Q: The target is a GAF domain-containing protein from Leeia: MSKELVFNALGQLLQDQVGFRLFTITRVVPGTQEVERIYTTDPATYPVTGRKPILPDAWTEQVLIQRQPFLARQAADFKPYFPDHDKLVQMGLGCVINYPVSNEQGELLGTINLLDAPGQYQDDTVARCAALQSEVRQAFAHFNTAHP

The starting binder is this nanobody: QVQLVESGGGLVQAGGSLRLSCAASGRTRSISFIGWFRQAPGKEREIVGAIDTYTDKTYYADSVRGRVTISRDYAQNTVYLQMNSLKPEDTAVYYCAADSPIPGFSVLSPGSYDYWGQGTQVTVSS

Predicted structure:
């Protein structure tokens, strides 16, 4: 199954059970301290990218090191961490979930990233993402098998 | 794809001024930031400054603060680097670069930028 089909199916599931106006997937490049966007629902604005270094800050510590989801309920919550926060606001986006994904051995695979209009995400929204972890892991597993 | 082409480099005397241009073409809506970087012989590539393409907010490295200005020409999709009070230590190849950020990652690092021009030489004589 191509990466497009696998991640499109995951995106439909997340749309139905969580909701989003923008969905992207970031993976940790195996054996490195680098990440890359490997999937996007808006390729004209947020295309898949090449590798970017993981630089220490409070967001990378929380999400990538501590494996704790990041929830922004409004733009003020993500402004300190997202260099493109003004672009996001101009697109009508005002809330974010960055949800870390680990394999069964506890190794970080990447994040799924959901964005929506202000006020659309709450603590129960994060719980809905957590309930879909098996499906998310399966999608990453299919991708990683095809792209070792 | 995004293509970036620098121009405007050359020889200039210390204390002089020079304006560099970065012409962007291709899928430019994906760009959130355009940055200017420089690399002197034997040194690492370093940030000079950057501009947020949505707000025109600018950022400058401390080493050049007060001496450079970044601006845009929207009609020609071009970003300029105006450099004043040039010093011999400003001698370098100057690059423009474009970035589509991932959350939590700095736009002031060369490693964060996805697309690069070929560079233009600036030489400041003493």
């Amino acid at each position: 199954m191509s990466k497009e089909l696998v991640f499109n199916a995951l995106g439909q599931l997340l749309q139905d059970q969580v909701g989003f106006r923008l969905f992207t997937i970031t993976r940790v490049v195996p054996g490195t301290q680098e990440v890359e966007r490997i999937y996007t629902t808006d390729p004209a604005t947020y295309p898949v990218t090449g590798r970017k270094p993981i630089l220490p800050d409070a967001w990378t510590e929380q999400v990538l090191i501590q494996r704790q989801p990041f929830l922004a309920r409004q733009a003020a919550d993500f402004k300190p961490y997202f260099p493109d926060h003004d672009k996001l606001v101009q697109m009508g986006l005002g809330c974010v979930i960055n949800y870390p994904v680990s394999n069964e051995q506890g190794e970080l695979l990447g994040t799924i990233n959901l964005l929506d209009a202000p006020g659309q995400y709450q603590d129960d929204t994060v719980a809905r993402c957590a309930a879909l972890q098996s499906e998310v892991r399966q999608a990453f597993a299919h991708f990683n098998t095809a792209h070792p | 794809q995004v293509q970036l082409v620098e121009s405007g480099g050359g020889l200039v005397q210390a204390g002089g001024s020079l304006r560099l241009s970065c012409a962007a073409s291709g899928r430019t809506r994906s760009i959130s930031f355009i940055g200017w970087f420089r690399q002197a012989p034997g040194k690492e590539r370093e940030i000079v400054g950057a501009i947020d393409t949505y707000t025109d907010k600018t950022y400058y490295a401390d080493s050049v603060r007060g001496r450079v200005t970044i601006s845009r020409d929207y009609a020609q999709n071009t970003v300029y680097l105006q450099m004043n009070s040039l010093k011999p230590e400003d001698t370098a190849v100057y690059y423009c670069a474009a970035d589509s950020p991932i959350p939590g990652f700095s736009v002031l690092s060369p490693g964060s930028y996805d697309y690069w021009g070929q560079g233009t030489q600036v030489t400041v004589s003493s």

How does it sit on the target?

A: All structures and binding outcomes here are computed predictions, not measurements. Numbering runs sequentially along each chain, without an antibody scheme.

In the binder's CDR3, I102 lies against target V35, E36 and K52, P103 meets target F82, and D99 and D114 form salt bridges with target K52. CDR1 reaches target T45, P47, P83 and K87, while CDR2 sits by target D86, K87 and Q90. Each variant is built on the best design so far, called the template.

Q: Is S30A with D52N an upgrade over the starting design?

A: Yes, it's a predicted upgrade, and it becomes the template. In CDR1, A30 still rests on target P47, and its backbone gains hydrogen bonds to target A44 and K87. In CDR2, D52 puts a negative charge beside target D86, whereas neutral N52 only grazes it. Relief of that repulsion plausibly helps, though the two edits can't be separated.

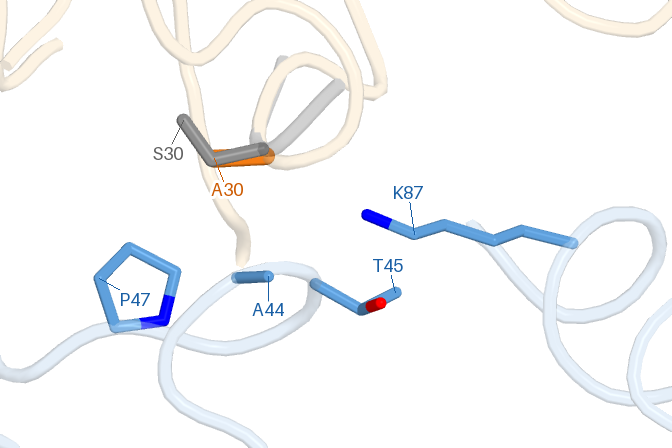
Binder edit S30A near target A44, P47 and K87, with the old side chain gray, the new one orange and target residues blue. The close-ups each come from a single predicted structure, whose polar contacts are dashed; only those that persist from model to model count as bonds in the text.

Q: Does the variant with R27Y and I102W bind better or worse than the template?

A: Worse; predicted binding drops. In CDR1, Y27 keeps touching target A44 but loses arginine's hydrogen bond to the target P43 backbone. W102 leaves isoleucine's place against target E36, R37 and K52 for V35, W59 and L64, suggesting that tryptophan is too bulky for the original site.

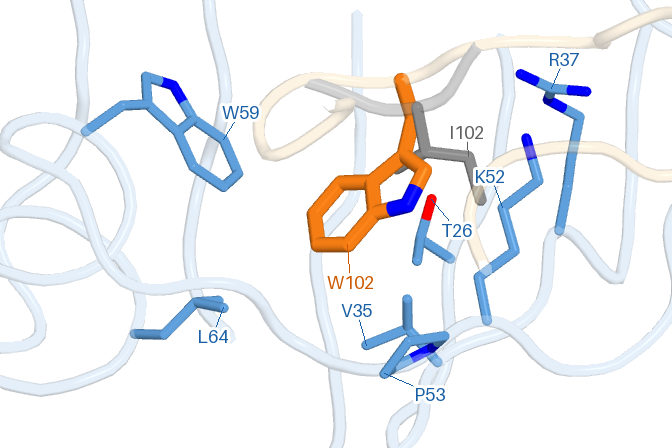
Binder edit I102W among target V35, R37, K52, W59 and L64.

Q: How would you describe the impact of S32D and F33Y in CDR1?

A: Negative, by prediction. D32 trades serine's hydrogen bond to target K87 for a salt bridge, but also sits near the negative target D84, which may cancel the benefit. Y33 keeps phenylalanine's contact with target P83 and loses the one with D84.

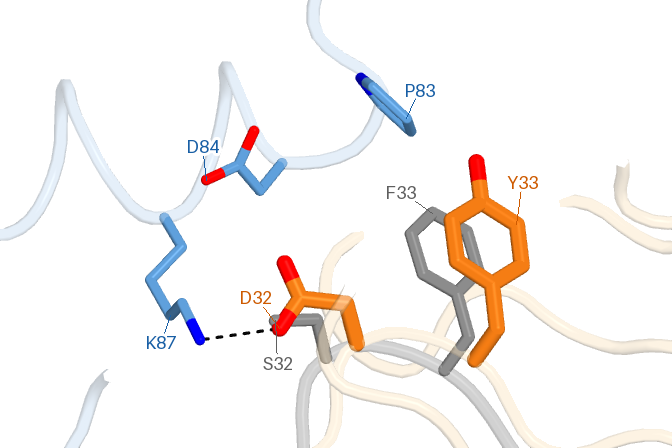
Binder edits S32D and F33Y beside target P83, D84 and K87.

Q: Do R29S and F105S reduce the binder's hold?

A: No, the predicted hold becomes far firmer, and both edits enter the template. In CDR1, S29 keeps the backbone bond to target K87 and adds a hydrogen bond to the target A44 backbone. In CDR3, F105 hardly reaches target L55 and P83, while S105 settles against target K52. The backbone of binder S100 also gains bonds to target R37 and K52. Shedding two large side chains may let the loops seat more closely.

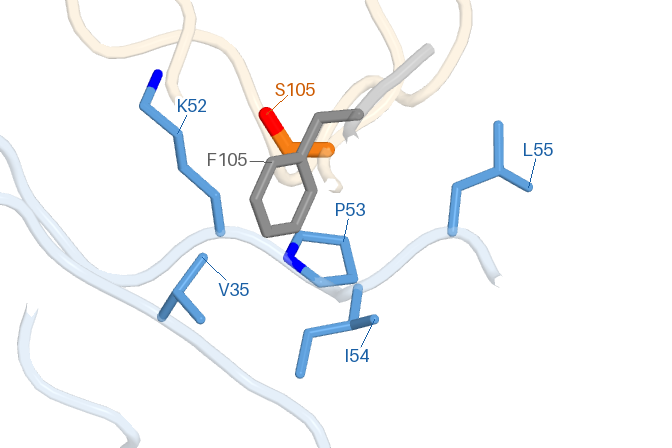
Binder edit F105S near target K52, P53, I54 and L55.

Q: Is the variant with I102F, V107P and G111R an improvement?

A: No, it's predicted to be a large step backward. F102 keeps isoleucine's partners and adds target T26, and R111 leans on target P53, which glycine only skims. But P107 gives up valine's contact with target P83, and binder S105 loses target K52. A rigid proline or a larger ring may distort CDR3.

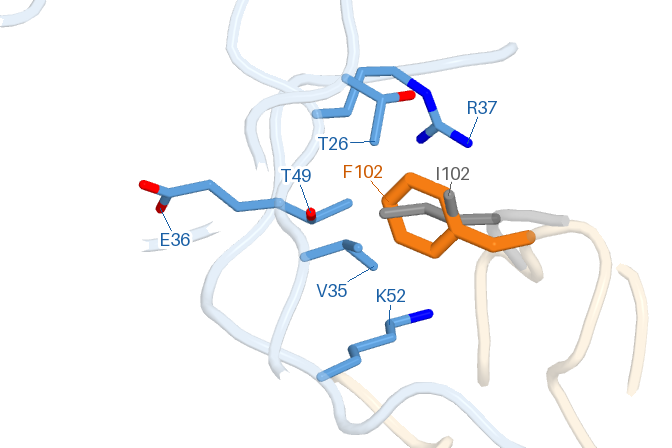
Binder edit I102F among target T26, V35, R37 and K52.

Q: Is P103F with S106N an upgrade?

A: No, it's a sideways move in the predictions, so the template stays. F103 keeps proline's contacts with target W59 and F82 and extends to V96, N113 and L115. N106 stays against target L55, like serine, and adds a backbone bond to target P53. Binder P101 loses its contact with target P83. A broader CDR3 footprint doesn't guarantee a better design.

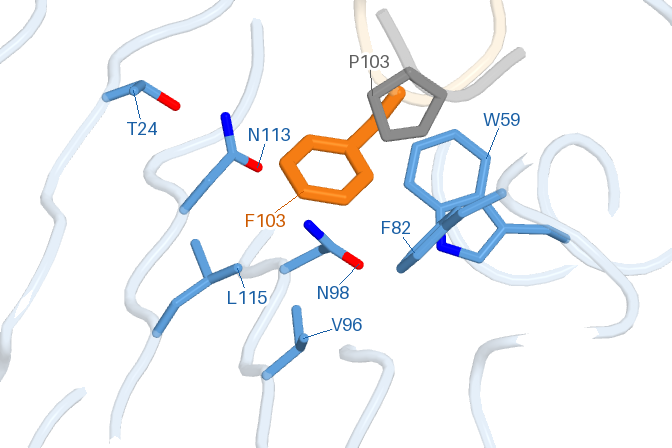
Binder edit P103F among target W59, F82, V96, N113 and L115.

Q: If I'm considering ordering S100T with G104R, should I expect better or worse binding?

A: Worse; predicted binding drops sharply. T100 touches target P47 but loses serine's hydrogen bonds to target R37. R104 keeps glycine's backbone bond to target L55, adds a salt bridge with target D57 and lies along W59, T60 and Y81. Those gains may be outweighed by the lost bonds, or by CDR3 needing glycine's flexibility.

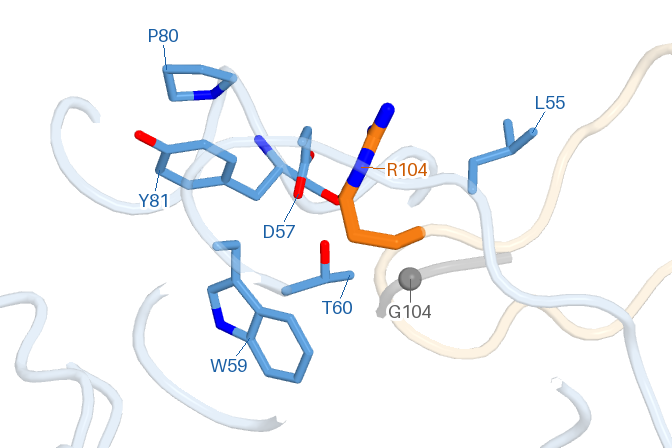
Binder edit G104R near target L55, D57, W59 and Y81.

Q: What is the impact of S100A, S105F and V107P together?

A: Strongly negative, according to the predictions. A100 meets target P47, but it has no hydroxyl and loses serine's bonds to target R37 and K52. F105 touches target P83 instead of K52, and P107 loses valine's contact with target P83. Binder G104 and S106 both let go of target L55, suggesting that this whole stretch of CDR3 shifts.

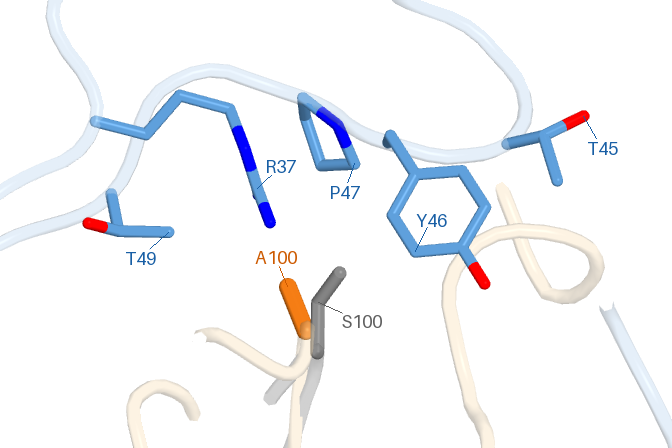
Binder edit S100A near target R37, P47 and T49.

Q: Do T55G, S106N and D114E weaken the hold on the target?

A: No, the modelled hold becomes firmer, and all three are carried forward. In CDR2, G55 largely gives up threonine's contact with target D86, while binder N52 gains hydrogen bonds to target D86 and the P83 backbone. In CDR3, N106 again adds a backbone bond to target P53, and E114 keeps aspartate's contacts with target T49, G50 and K52.

Glycine may let CDR2 settle differently, but no edit can take sole credit, and S106N brings no net gain when paired with P103F.

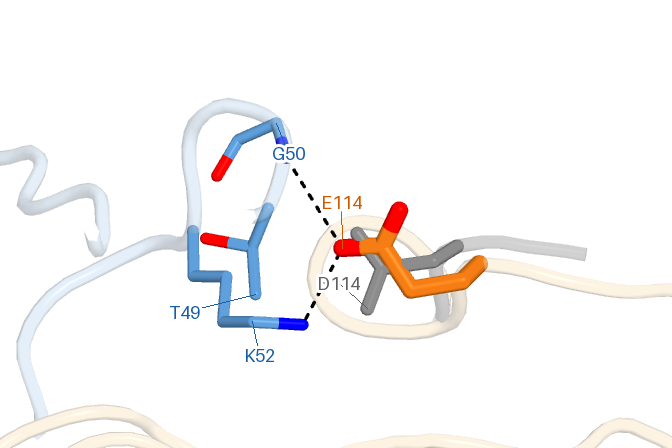
Binder edit D114E beside target T49, G50 and K52.

Q: Is I31V with S100Y an improvement on this template?

A: No, it's a predicted step backward. In CDR1, V31 loses isoleucine's backbone bond to target K87. Y100 lays its ring against target P47 and T49 but gives up serine's hydrogen bond to target R37. The added packing seems a poor exchange for those polar contacts.

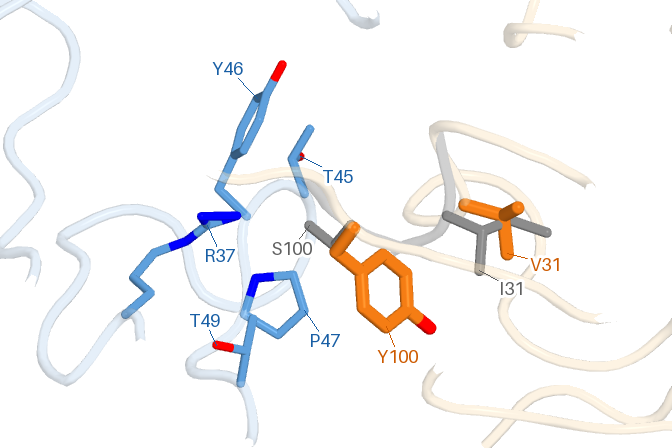
Binder edits S100Y and I31V, with target R37, P47 and T49.

Q: Are N52H and T53L in CDR2 an upgrade?

A: No, they're a computed downgrade. H52 still bonds to the target P83 backbone but lacks asparagine's hydrogen bond to target D86. L53 has no stable contact, whereas threonine's backbone bonds to that same aspartate. Binder Y54 loses its bond there too, so a disrupted network around target D86 is a likely cause.

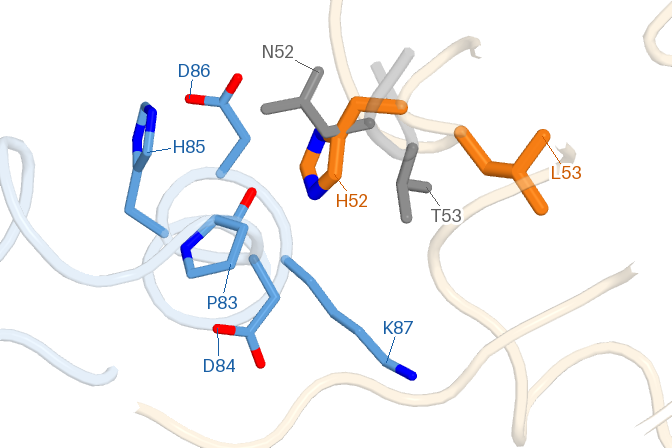
Binder edits N52H and T53L near target P83, D84 and D86.

Q: Does T53S with I102F bind better or worse?

A: Worse; predicted binding falls steeply. S53 keeps the backbone bond to target D86, and F102 touches the same residues as isoleucine, so their own contacts don't explain it. Elsewhere, binder N52, D56 and S100 lose hydrogen bonds to target P83, H85 and R37, respectively. Both variants with I102F fare very poorly, hinting that the ring fits at its neighbours' expense.

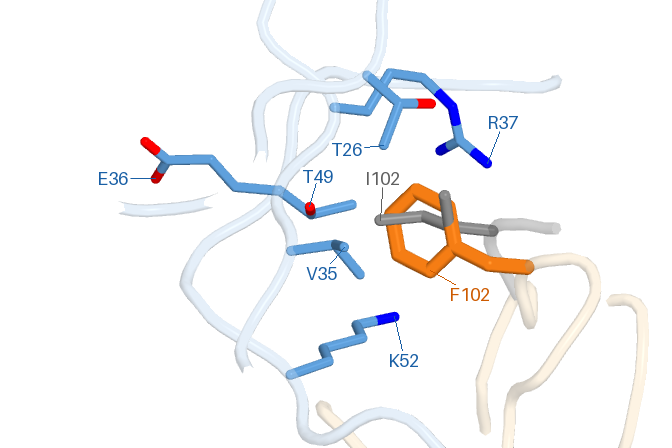
Binder edit I102F against target V35, E36, R37, T49 and K52.

Q: How would you describe the effect of T53R, S100F and I102R?

A: Strongly negative, as predicted. The variant has no reliable modelled placement, so its contacts are unknown. In the template, T53 bonds to target D86, S100 bonds to target R37, and I102 nestles against the target's strands. An arginine at binder position 102 would bring positive charge near target R37 and K52, which may contribute.

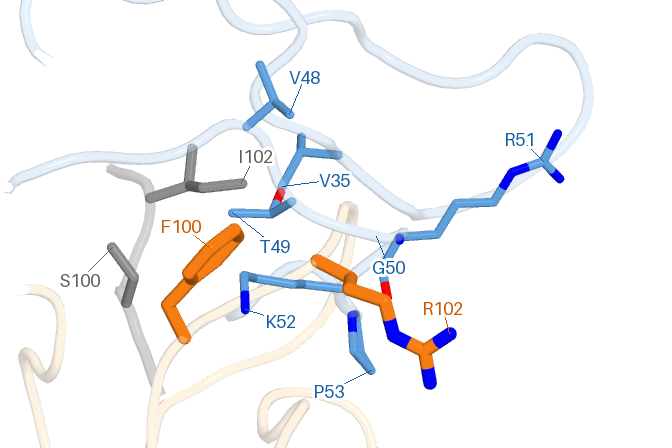
Binder edits I102R and S100F laid onto the template's pose, near target V35, T49 and K52.

Q: Do D99S and G104M loosen the binder's hold?

A: Yes, the predicted hold is greatly reduced, and the pose is too uncertain to assign contacts. Serine lacks the charge behind binder D99's salt bridge with target K52. Methionine replaces the glycine whose backbone bonds to target L55 and may restrict the loop's shape. Either could be responsible.

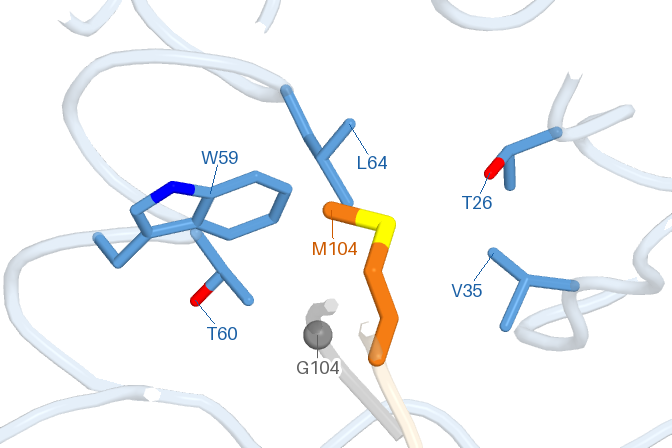
Binder edit G104M laid onto the template's pose, near target V35, W59, T60 and L64.

Q: Is N52D with K57R an improvement?

A: No, it's predicted to be roughly equal, and the template is unchanged. D52 loses asparagine's hydrogen bonds and again puts like charge beside target D86. Also in CDR2, R57 keeps lysine's contact with target H85, adding hydrogen bonds to target H85 and P83 and a salt bridge with D86. The two effects may offset each other.

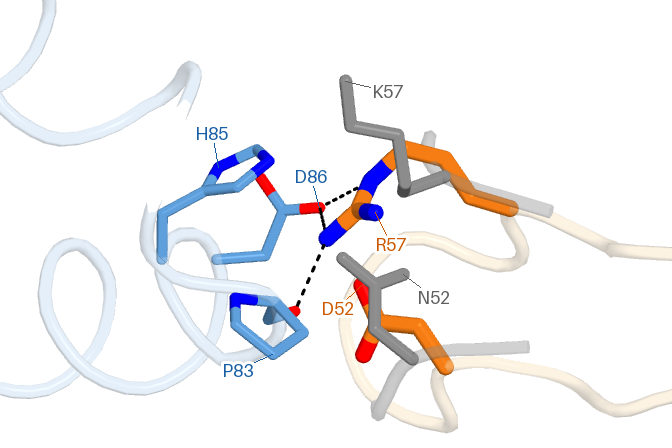
Binder edits K57R and N52D beside target P83, H85 and D86.

Q: Is the combination of Y54R, N106E and G111A an upgrade?

A: No, it's a predicted downgrade. In CDR2, R54 keeps the backbone bond to target D86 but loses tyrosine's contact with target Q90. In CDR3, E106 retains asparagine's contacts, and both it and A111 press against target P53. Binder N52 and D56 lose bonds to target P83 and H85, so the cost may lie in CDR2.

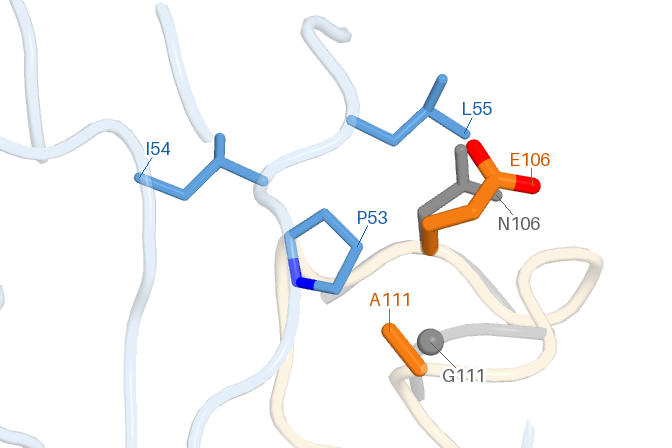
Binder edits N106E and G111A near target P53, I54 and L55.

Q: Would D99Y with S100R bind better or worse?

A: Much worse, by prediction, with no dependable pose from which to read new contacts. The edits remove the side chains that form a salt bridge with target K52 and a hydrogen bond to target R37. Extra bulk and positive charge probably suit that basic patch poorly.

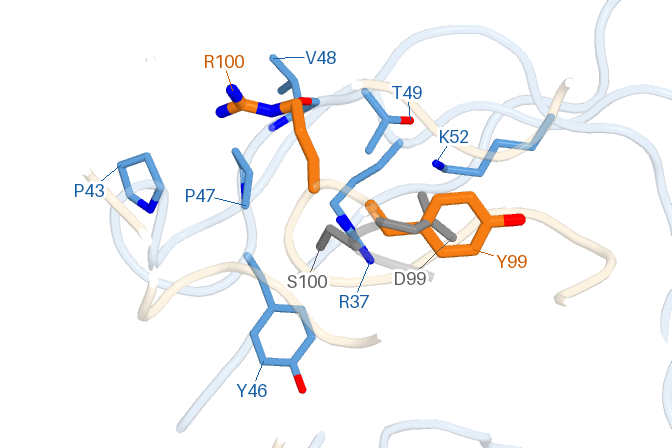
Binder edits S100R and D99Y laid onto the template's pose, near target R37, P47 and K52.

Q: Which design is best overall?

A: The one carrying R29S, S30A, D52N, T55G, F105S, S106N and D114E. It has a confidently modelled interface and is predicted to bind far better than the start.

Its sequence is: QVQLVESGGGLVQAGGSLRLSCAASGRTSAISFIGWFRQAPGKEREIVGAINTYGDKTYYADSVRGRVTISRDYAQNTVYLQMNSLKPEDTAVYYCAADSPIPGSNVLSPGSYEYWGQGTQVTVSS

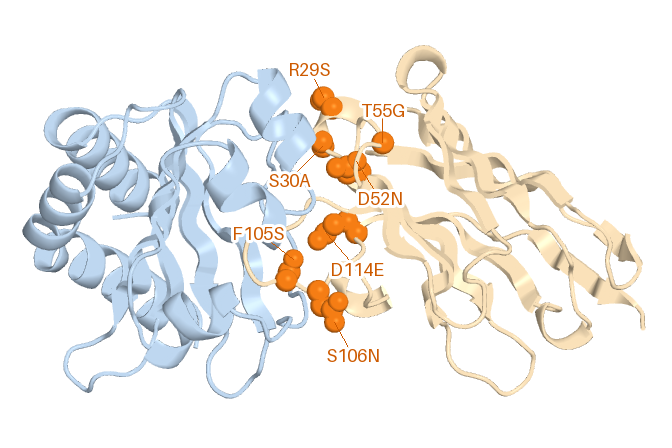
The whole final complex, with the target pale blue, the binder pale orange and side chains that differ from the start as orange spheres.

Q: What does this target want from a binder?

A: The predictions favor a CDR3 fitted around target R37 and K52: acidic side chains at binder positions 99 and 114, a small hydroxyl at 100, and isoleucine at 102 against the target's strands. Further along, they favor binder G104 and N106, whose backbones pair with target L55 and P53, a small serine at 105, and valine at 107 against target P83.

In CDR1, they favor small residues at 29 and 30, bonding to target A44 and K87. In CDR2, they favor hydrogen bonds around target D86, with binder N52, T53 and Y54 followed by glycine at 55. Aspartate at 52 comes out level when paired with arginine at 57.

They disfavor aromatic or positive side chains at binder positions 100 and 102, losing the acid at 99, bulk at 104 and proline at 107. Because the edits come in groups, each preference is an inference. Across these variants, added packing or a new salt bridge often fails to make up for disturbing existing hydrogen bonds.